User: The target is a MoaD/ThiS family protein from a Chloroflexota bacterium.

Target sequence: MSVKVKLHPYLRKFAGGESVVEVSGHTVAECLGDLEAKFPGMKQQLLDEQGKLRSFYDICVNLQSSQTDPLSEPVKDGDELLIITVIAGG

Starting binder: SEIIERWDRYFARYYVFRQLGASPERVMRLIREMSRELPEVLEEEESYVKTFLIILQKFGREFRDVPDLIELIDRAMRRARELLREAAQ

This is the structural model for those sequences.
Amino acid sequence: MSVKVKLHPYLRKFAGGESVVEVSGHTVAECLGDLEAKFPGMKQQLLDEQGKLRSFYDICVNLQSSQTDPLSEPVKDGDELLIITVIAGG
Amino acid sequence: SEIIERWDRYFARYYVFRQLGASPERVMRLIREMSRELPEVLEEEESYVKTFLIILQKFGREFRDVPDLIELIDRAMRRARELLREAAQ
């Protein structure tokens, strides 16, 4: 199973400079788990202490923003996740 | 680059609008500013155009009862999608 995660430029420094990372998972949350395993610290960047996506990030499956909780969105083989930020990097 | 820095500031403006609210006029101004620069930013960072599409979807849901803004959003989304499609060819 292969899902491509495309990272906003600000986030690429937390993924070894990579703009696209291949992961596995059947939900966005599971895909983030695999992303964390590959790049420890990524979930701390993306999630608050309650496990919710921080307000300045969004995660979209195939360029569709979630109307509810991005983390619960289903993911299938060949899908593309876009992780975006609306805050300038630092 | 200057275009990347400018778009980072557009995204910061969007974040402020989301946190504090914004009038339809301020949202329309932001969308028009970003729309004018789509070809330039696409040449440097395709993901910024995709981020713009997501922002437009969120504004469309928030301002669904504002016809002029919805019309602008629809035009901007079509333009952004067209540019992305042409770049993929």
């Amino acid at each position: 199973m292969s899902v491509k995660v495309k990272l906003h430029p600000y986030l690429r420094k937390f993924a070894g400079g990579e703009s696209v990372v291949e992961v596995s998972g059947h939900t966005v949350a599971e895909c983030l788990g695999d992303l964390e395993a590959k790049f420890p610290g990524m979930k701390q960047q993306l999630l608050d202490e309650q496990g919710k996506l921080r307000s300045f990030y969004d995660i979209c499956v195939n360029l569709q923003s979630s109307q509810t909780d991005p983390l619960s969105e289903p993911v299938k083989d060949g899908d593309e996740l876009l992780i975006i930020t609306v805050i300038a990097g630092g | 680059s200057e275009i990347i820095e400018r778009w980072d500031r557009y995204f910061a403006r969007y974040y402020v609008f989301r946190q504090l609210g914004a009038s339809p006029e301020r949202v329309m101004r932001l969308i028009r500013e970003m729309s004018r620069e789509l070809p330039e930013v696409l040449e440097e960072e395709e993901s910024y155009v995709k981020t713009f599409l997501i922002i437009l979807q969120k504004f469309g849901r928030e301002f669904r009862d504002v016809p002029d803004l919805i019309e602008l959003i629809d035009r901007a989304m079509r333009r952004a999608r067209e540019l992305l499609r042409e770049a993929a060819q």

Model: Nothing here is measured; every structure and outcome is a computed prediction.

User: Does R61W, in the binder's third helix, leave binding better or worse than at the start?

Model: Far worse, by prediction. R61 hydrogen-bonds to S65 and rests against Q67 in a target loop. With tryptophan, the binder has no reliable placement, perhaps because a stiff ring cannot copy arginine's flexible, polar reach.

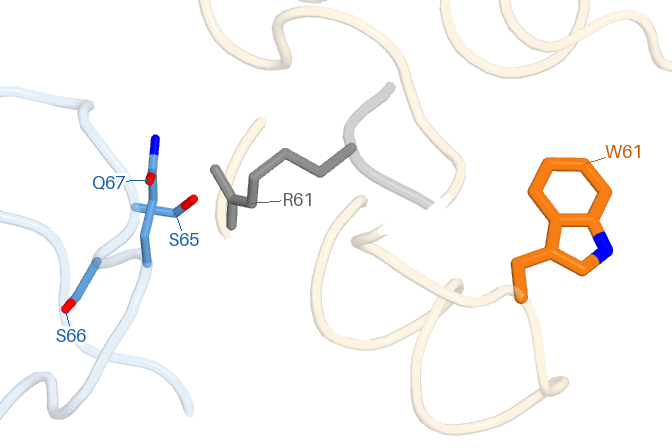
R61W laid onto the earlier pose near target S65, S66 and Q67, with the old side chain gray, the new one orange and target residues blue. Only one of the repeated predictions is pictured each time, with dashes for its possible hydrogen bonds; a bond that most other predictions lack is treated as absent in the text.

User: Does S47W, in the same helix, do anything to binding?

Model: Not really; it is predicted to be neutral. Serine only grazes target P9 and R12, while tryptophan spreads across K6 to P9 and L82 to I84. However, binder E45 loses target P9 and R12, and binder Y48 loses target H8, so gains and losses may cancel. The starting design remains the baseline.

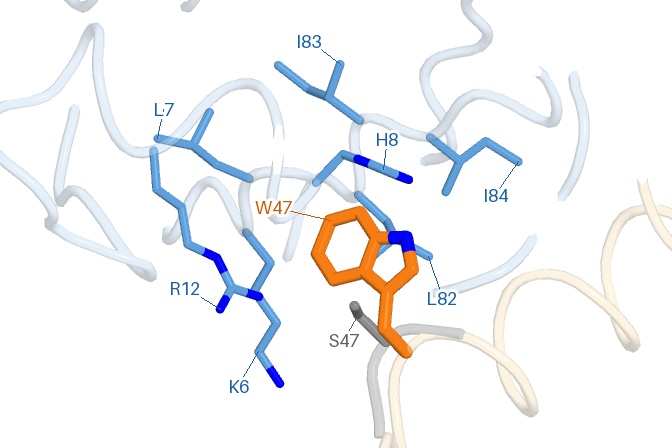
S47W with target K6, L7, H8, R12 and L82 to I84.

User: Rate K50E, also in helix 3, as positive, negative or null for affinity.

Model: Positive, the prediction says. Lysine forms a salt bridge with target E80 but sits near the like-charged target K6. Glutamate pairs with K6 instead and keeps the contact with target L63. Turning repulsion into attraction apparently outweighs the lost bridge, and K50E enters the baseline.

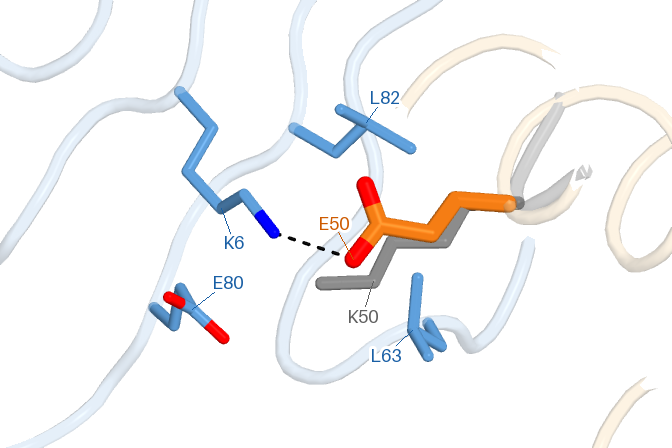
K50E with target K6, L63, E80 and L82.

User: With E50 in place, which way does R61W shift affinity?

Model: Sharply downward again, in the model. Arginine's contacts with target S65 and Q67 give way to an uncertain binding arrangement, so the better charge pairing at binder position 50 does not rescue this change.

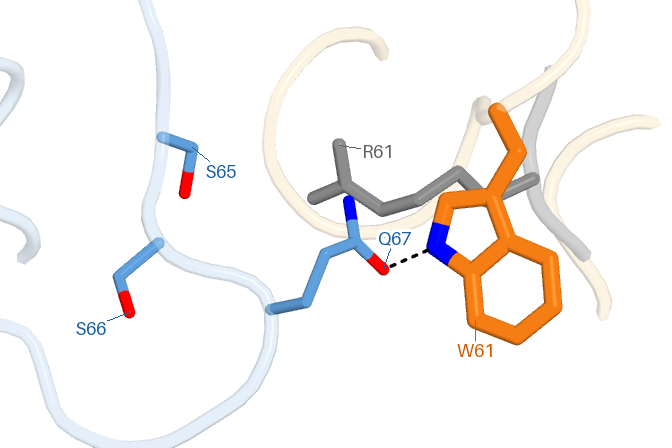
R61W with target S65, S66 and Q67.

User: If we introduce I54E in helix 3, should we expect the binder to improve?

Model: No, expect a large decline. Isoleucine nestles against target C60, L63 and I84, and with glutamate the model cannot dock the binder convincingly. Burying a charge in that hydrophobic patch probably costs too much.

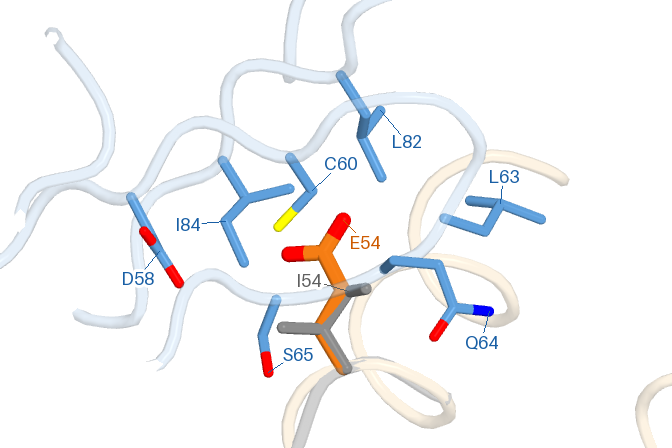
I54E laid onto the earlier pose near target D58, C60, L63, S65 and I84.

User: Is binding better or worse than the baseline with Y14W, in helix 1?

Model: Worse, as modelled. Tyrosine leans on target V86, whereas tryptophan makes no lasting contact, and neighboring binder Y15 loses its hydrogen bond to target S55. The larger ring may fit poorly here.

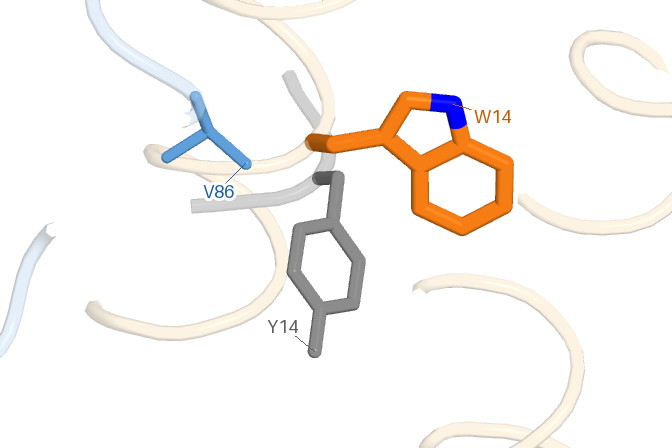
Y14W with target V86.

User: Does R61H have any effect on binding?

Model: Yes, it is predicted to weaken it. Histidine still touches target Q67 but loses arginine's hydrogen bond to target S65, plausibly because it is too short.

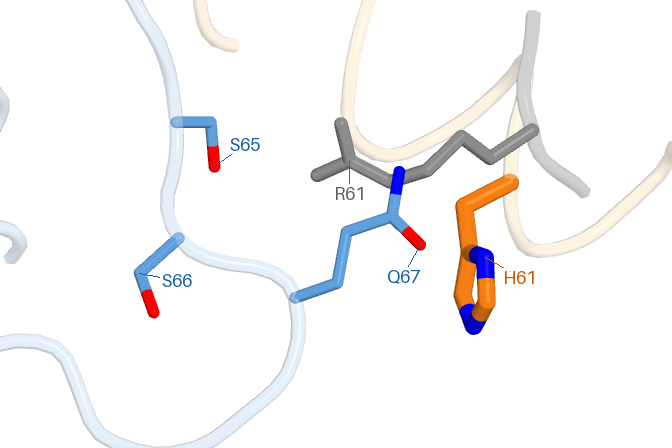
R61H with target S65, S66 and Q67.

User: How would you rate E45Q, in the loop before helix 3?

Model: Negative for predicted affinity. Glutamate lies against target P9 and forms a salt bridge with target R12. Glutamine, similar in size but uncharged, loses the bridge and only brushes P9. Binder Y48 also loses P9, although binder E50 picks up target L82. The charge seems to matter.

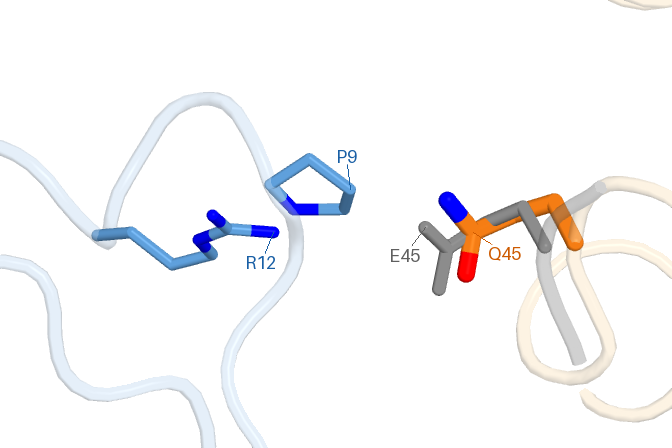
E45Q with target P9 and R12.

User: Predict the direction in which R61Y moves affinity.

Model: Steeply downward, most likely. The complex becomes uncertain once tyrosine replaces the arginine that holds target S65 and Q67. Every ring tried here fares badly, the larger ones worst, which suggests this loop suits a slender hydrogen-bond donor.

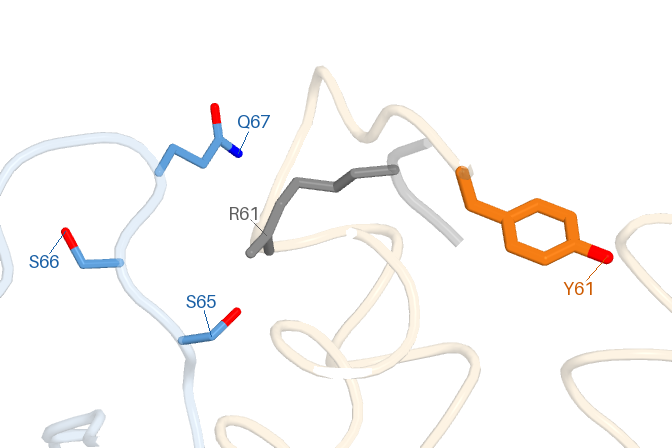
R61Y laid onto the earlier pose near target S65, S66 and Q67.

User: Should we expect an improvement from S47T?

Model: Yes, a large one is predicted, and S47T joins the baseline. Serine only skims target H8, P9 and R12, while threonine settles against target K6. Binder D8 also gains contact with target Y10, including a hydrogen bond, though binder E50 now sits near the like-charged target E80. The extra methyl group may seat the helix better, but the contacts hardly explain so big a gain.

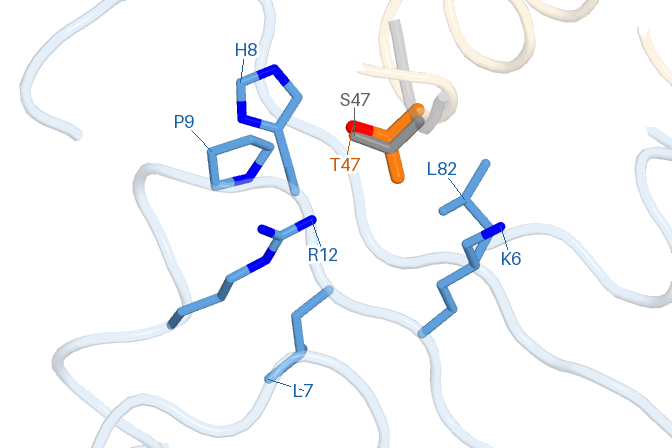
S47T with target K6 to P9, R12 and L82.

User: Does E45L leave binding better or worse?

Model: Far worse, by prediction. Glutamate's contacts with target P9 and R12 give way to a complex the model cannot settle on. Leucine could in principle suit proline, but offers no charge to partner arginine.

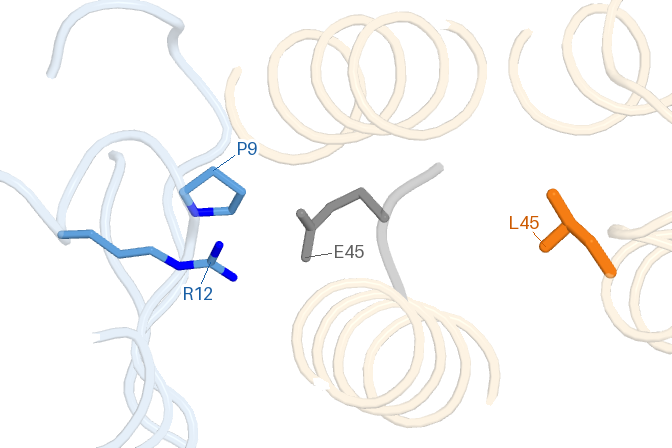
E45L laid onto the earlier pose near target P9 and R12.

User: Does E45M do anything to binding?

Model: Yes, it greatly weakens predicted binding, again leaving no dependable placement. Methionine is flexible like glutamate but cannot form the salt bridge with target R12, so flexibility appears insufficient.

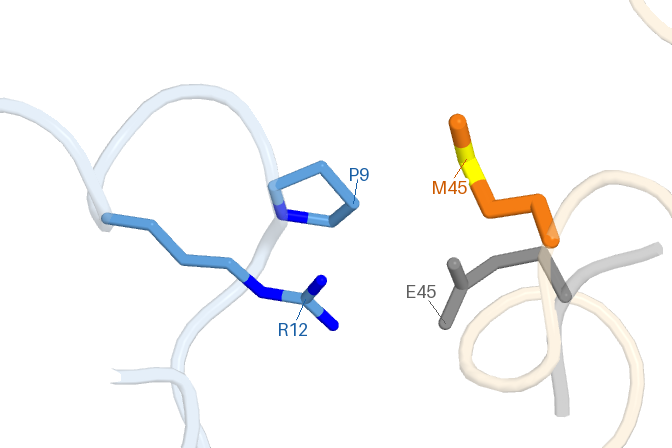
E45M with target P9 and R12.

User: Is E46K, at the start of helix 3, positive, negative or null?

Model: Negative, most likely. Glutamate's salt bridge with target K6 becomes a meeting of two positive charges, a probable cause of the predicted drop. Binder T47 also loses K6, and binder D8 loses target Y10.

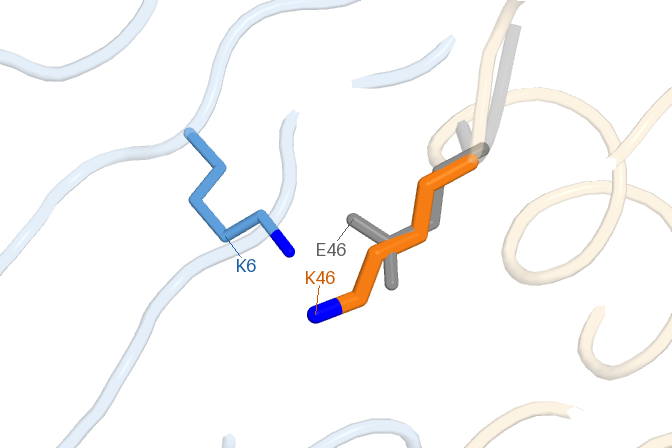
E46K with target K6.

User: Which way does F11K, in helix 1, shift affinity?

Model: Downward, as computed. Phenylalanine rests on target V86. Lysine keeps that contact and adds hydrogen bonds to target H8 and the T85 backbone, while contacts around target S65 rearrange. The new bonds may not repay the cost of losing a hydrophobic ring and taking a charge out of water.

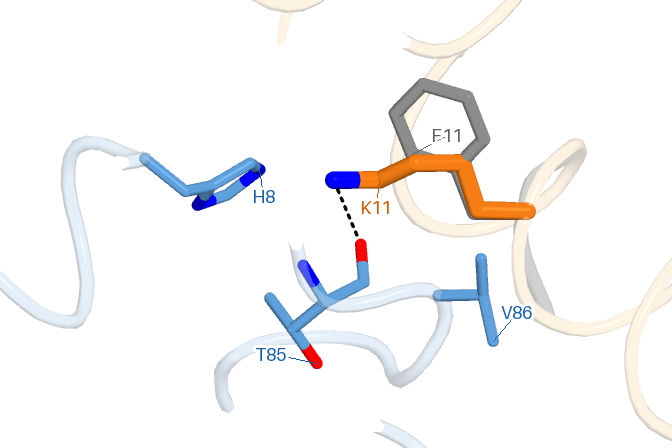
F11K with target H8, T85 and V86.

User: If we introduce E45D, should the binder improve?

Model: No, expect no meaningful change. Aspartate keeps both the contact with target P9 and the salt bridge with target R12, and binder K58 gains a hydrogen bond to target S65. Only the acidic replacement holds up at this position, which points to charge over length. The baseline keeps E45.

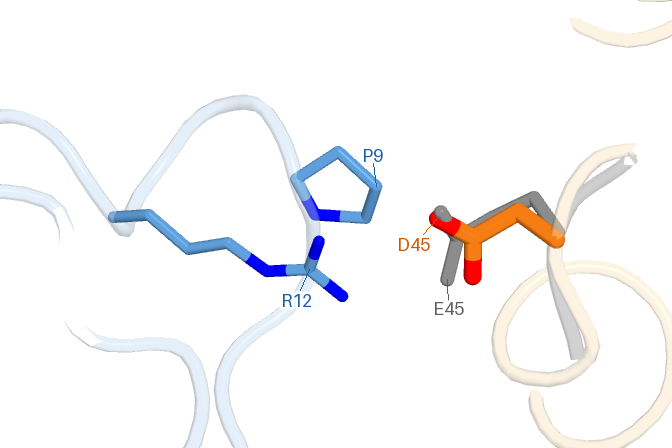
E45D with target P9 and R12.

User: Tell me whether T47K binds better or worse than the baseline.

Model: Far worse, the model predicts. Lysine keeps threonine's contact with target K6 and reaches L7 and S19, but binder D8 loses target Y10 and binder Y15 loses target I87. Since tryptophan is tolerated here in the starting design, positive charge near target K6 is a likelier culprit than size alone.

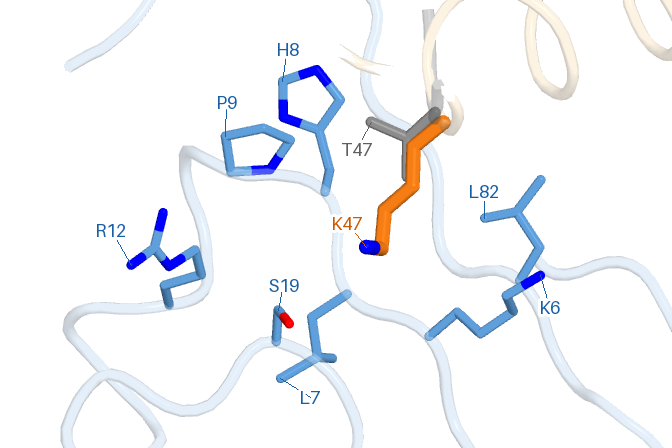
T47K with target K6 to P9, R12, S19 and L82.

User: Does I54F affect binding at all?

Model: Yes, it strengthens predicted binding and is carried forward. Phenylalanine keeps isoleucine's contacts with target C60 and I84, gives up L63, and reaches D58 and S65. Binder R18 gains a salt bridge with target D58, while binder F11 and T47 meet target H8 and L82, respectively. Binder E46 loses its bridge to target K6, and binder D8 loses target Y10. The ring probably covers this patch more fully while keeping it hydrophobic.

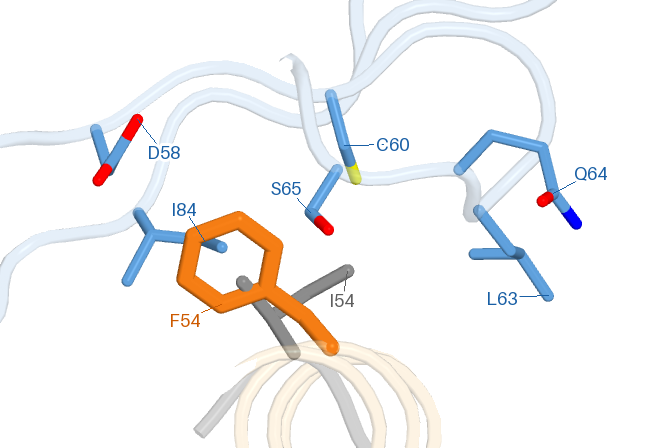
I54F with target D58, C60, L63, S65 and I84.

User: Which design is best overall?

Model: The one combining S47T, K50E and I54F. It is predicted to bind far better than the start, with a confidently modelled interface.

Final sequence: SEIIERWDRYFARYYVFRQLGASPERVMRLIREMSRELPEVLEEEETYVETFLFILQKFGREFRDVPDLIELIDRAMRRARELLREAAQ

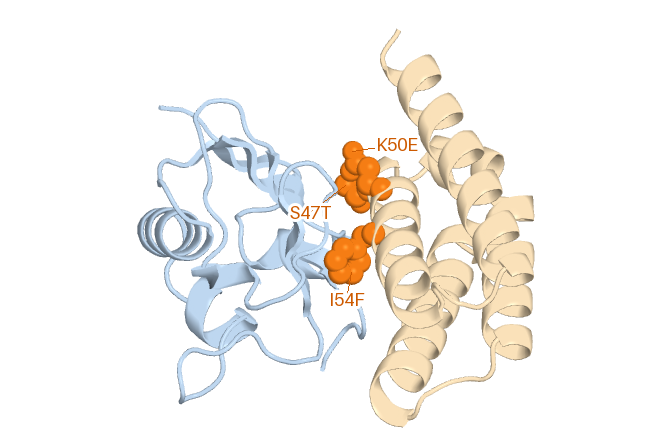
The final complex, with the target pale blue, the binder pale orange and the changed side chains as orange spheres.

User: What does this target want from a binder?

Model: The predictions favor hydrophobic contact bordered by matched charges. In the binder's helix 3, position 54 suits a large nonpolar side chain, best phenylalanine, over target C60 and I84. Threonine is the best residue tried at 47, against target K6 and L82, and binder Y48 and T51 meet target H8. In helix 1, binder F11, Y14 and Y15 gather around target V86.

Around this core, the predictions favor an acid at binder position 45 for target R12, glutamate at 50 for target K6, and arginine at 61 for target S65 and Q67. Binder R18 pairs with target D58, though no round tests it.

They disfavor lysine at binder positions 11, 46, 47 and 50, uncharged residues at 45, glutamate at 54, tryptophan at 14 and rings at 61. Extra contacts alone do not ensure better predicted binding; their chemistry has to suit the target.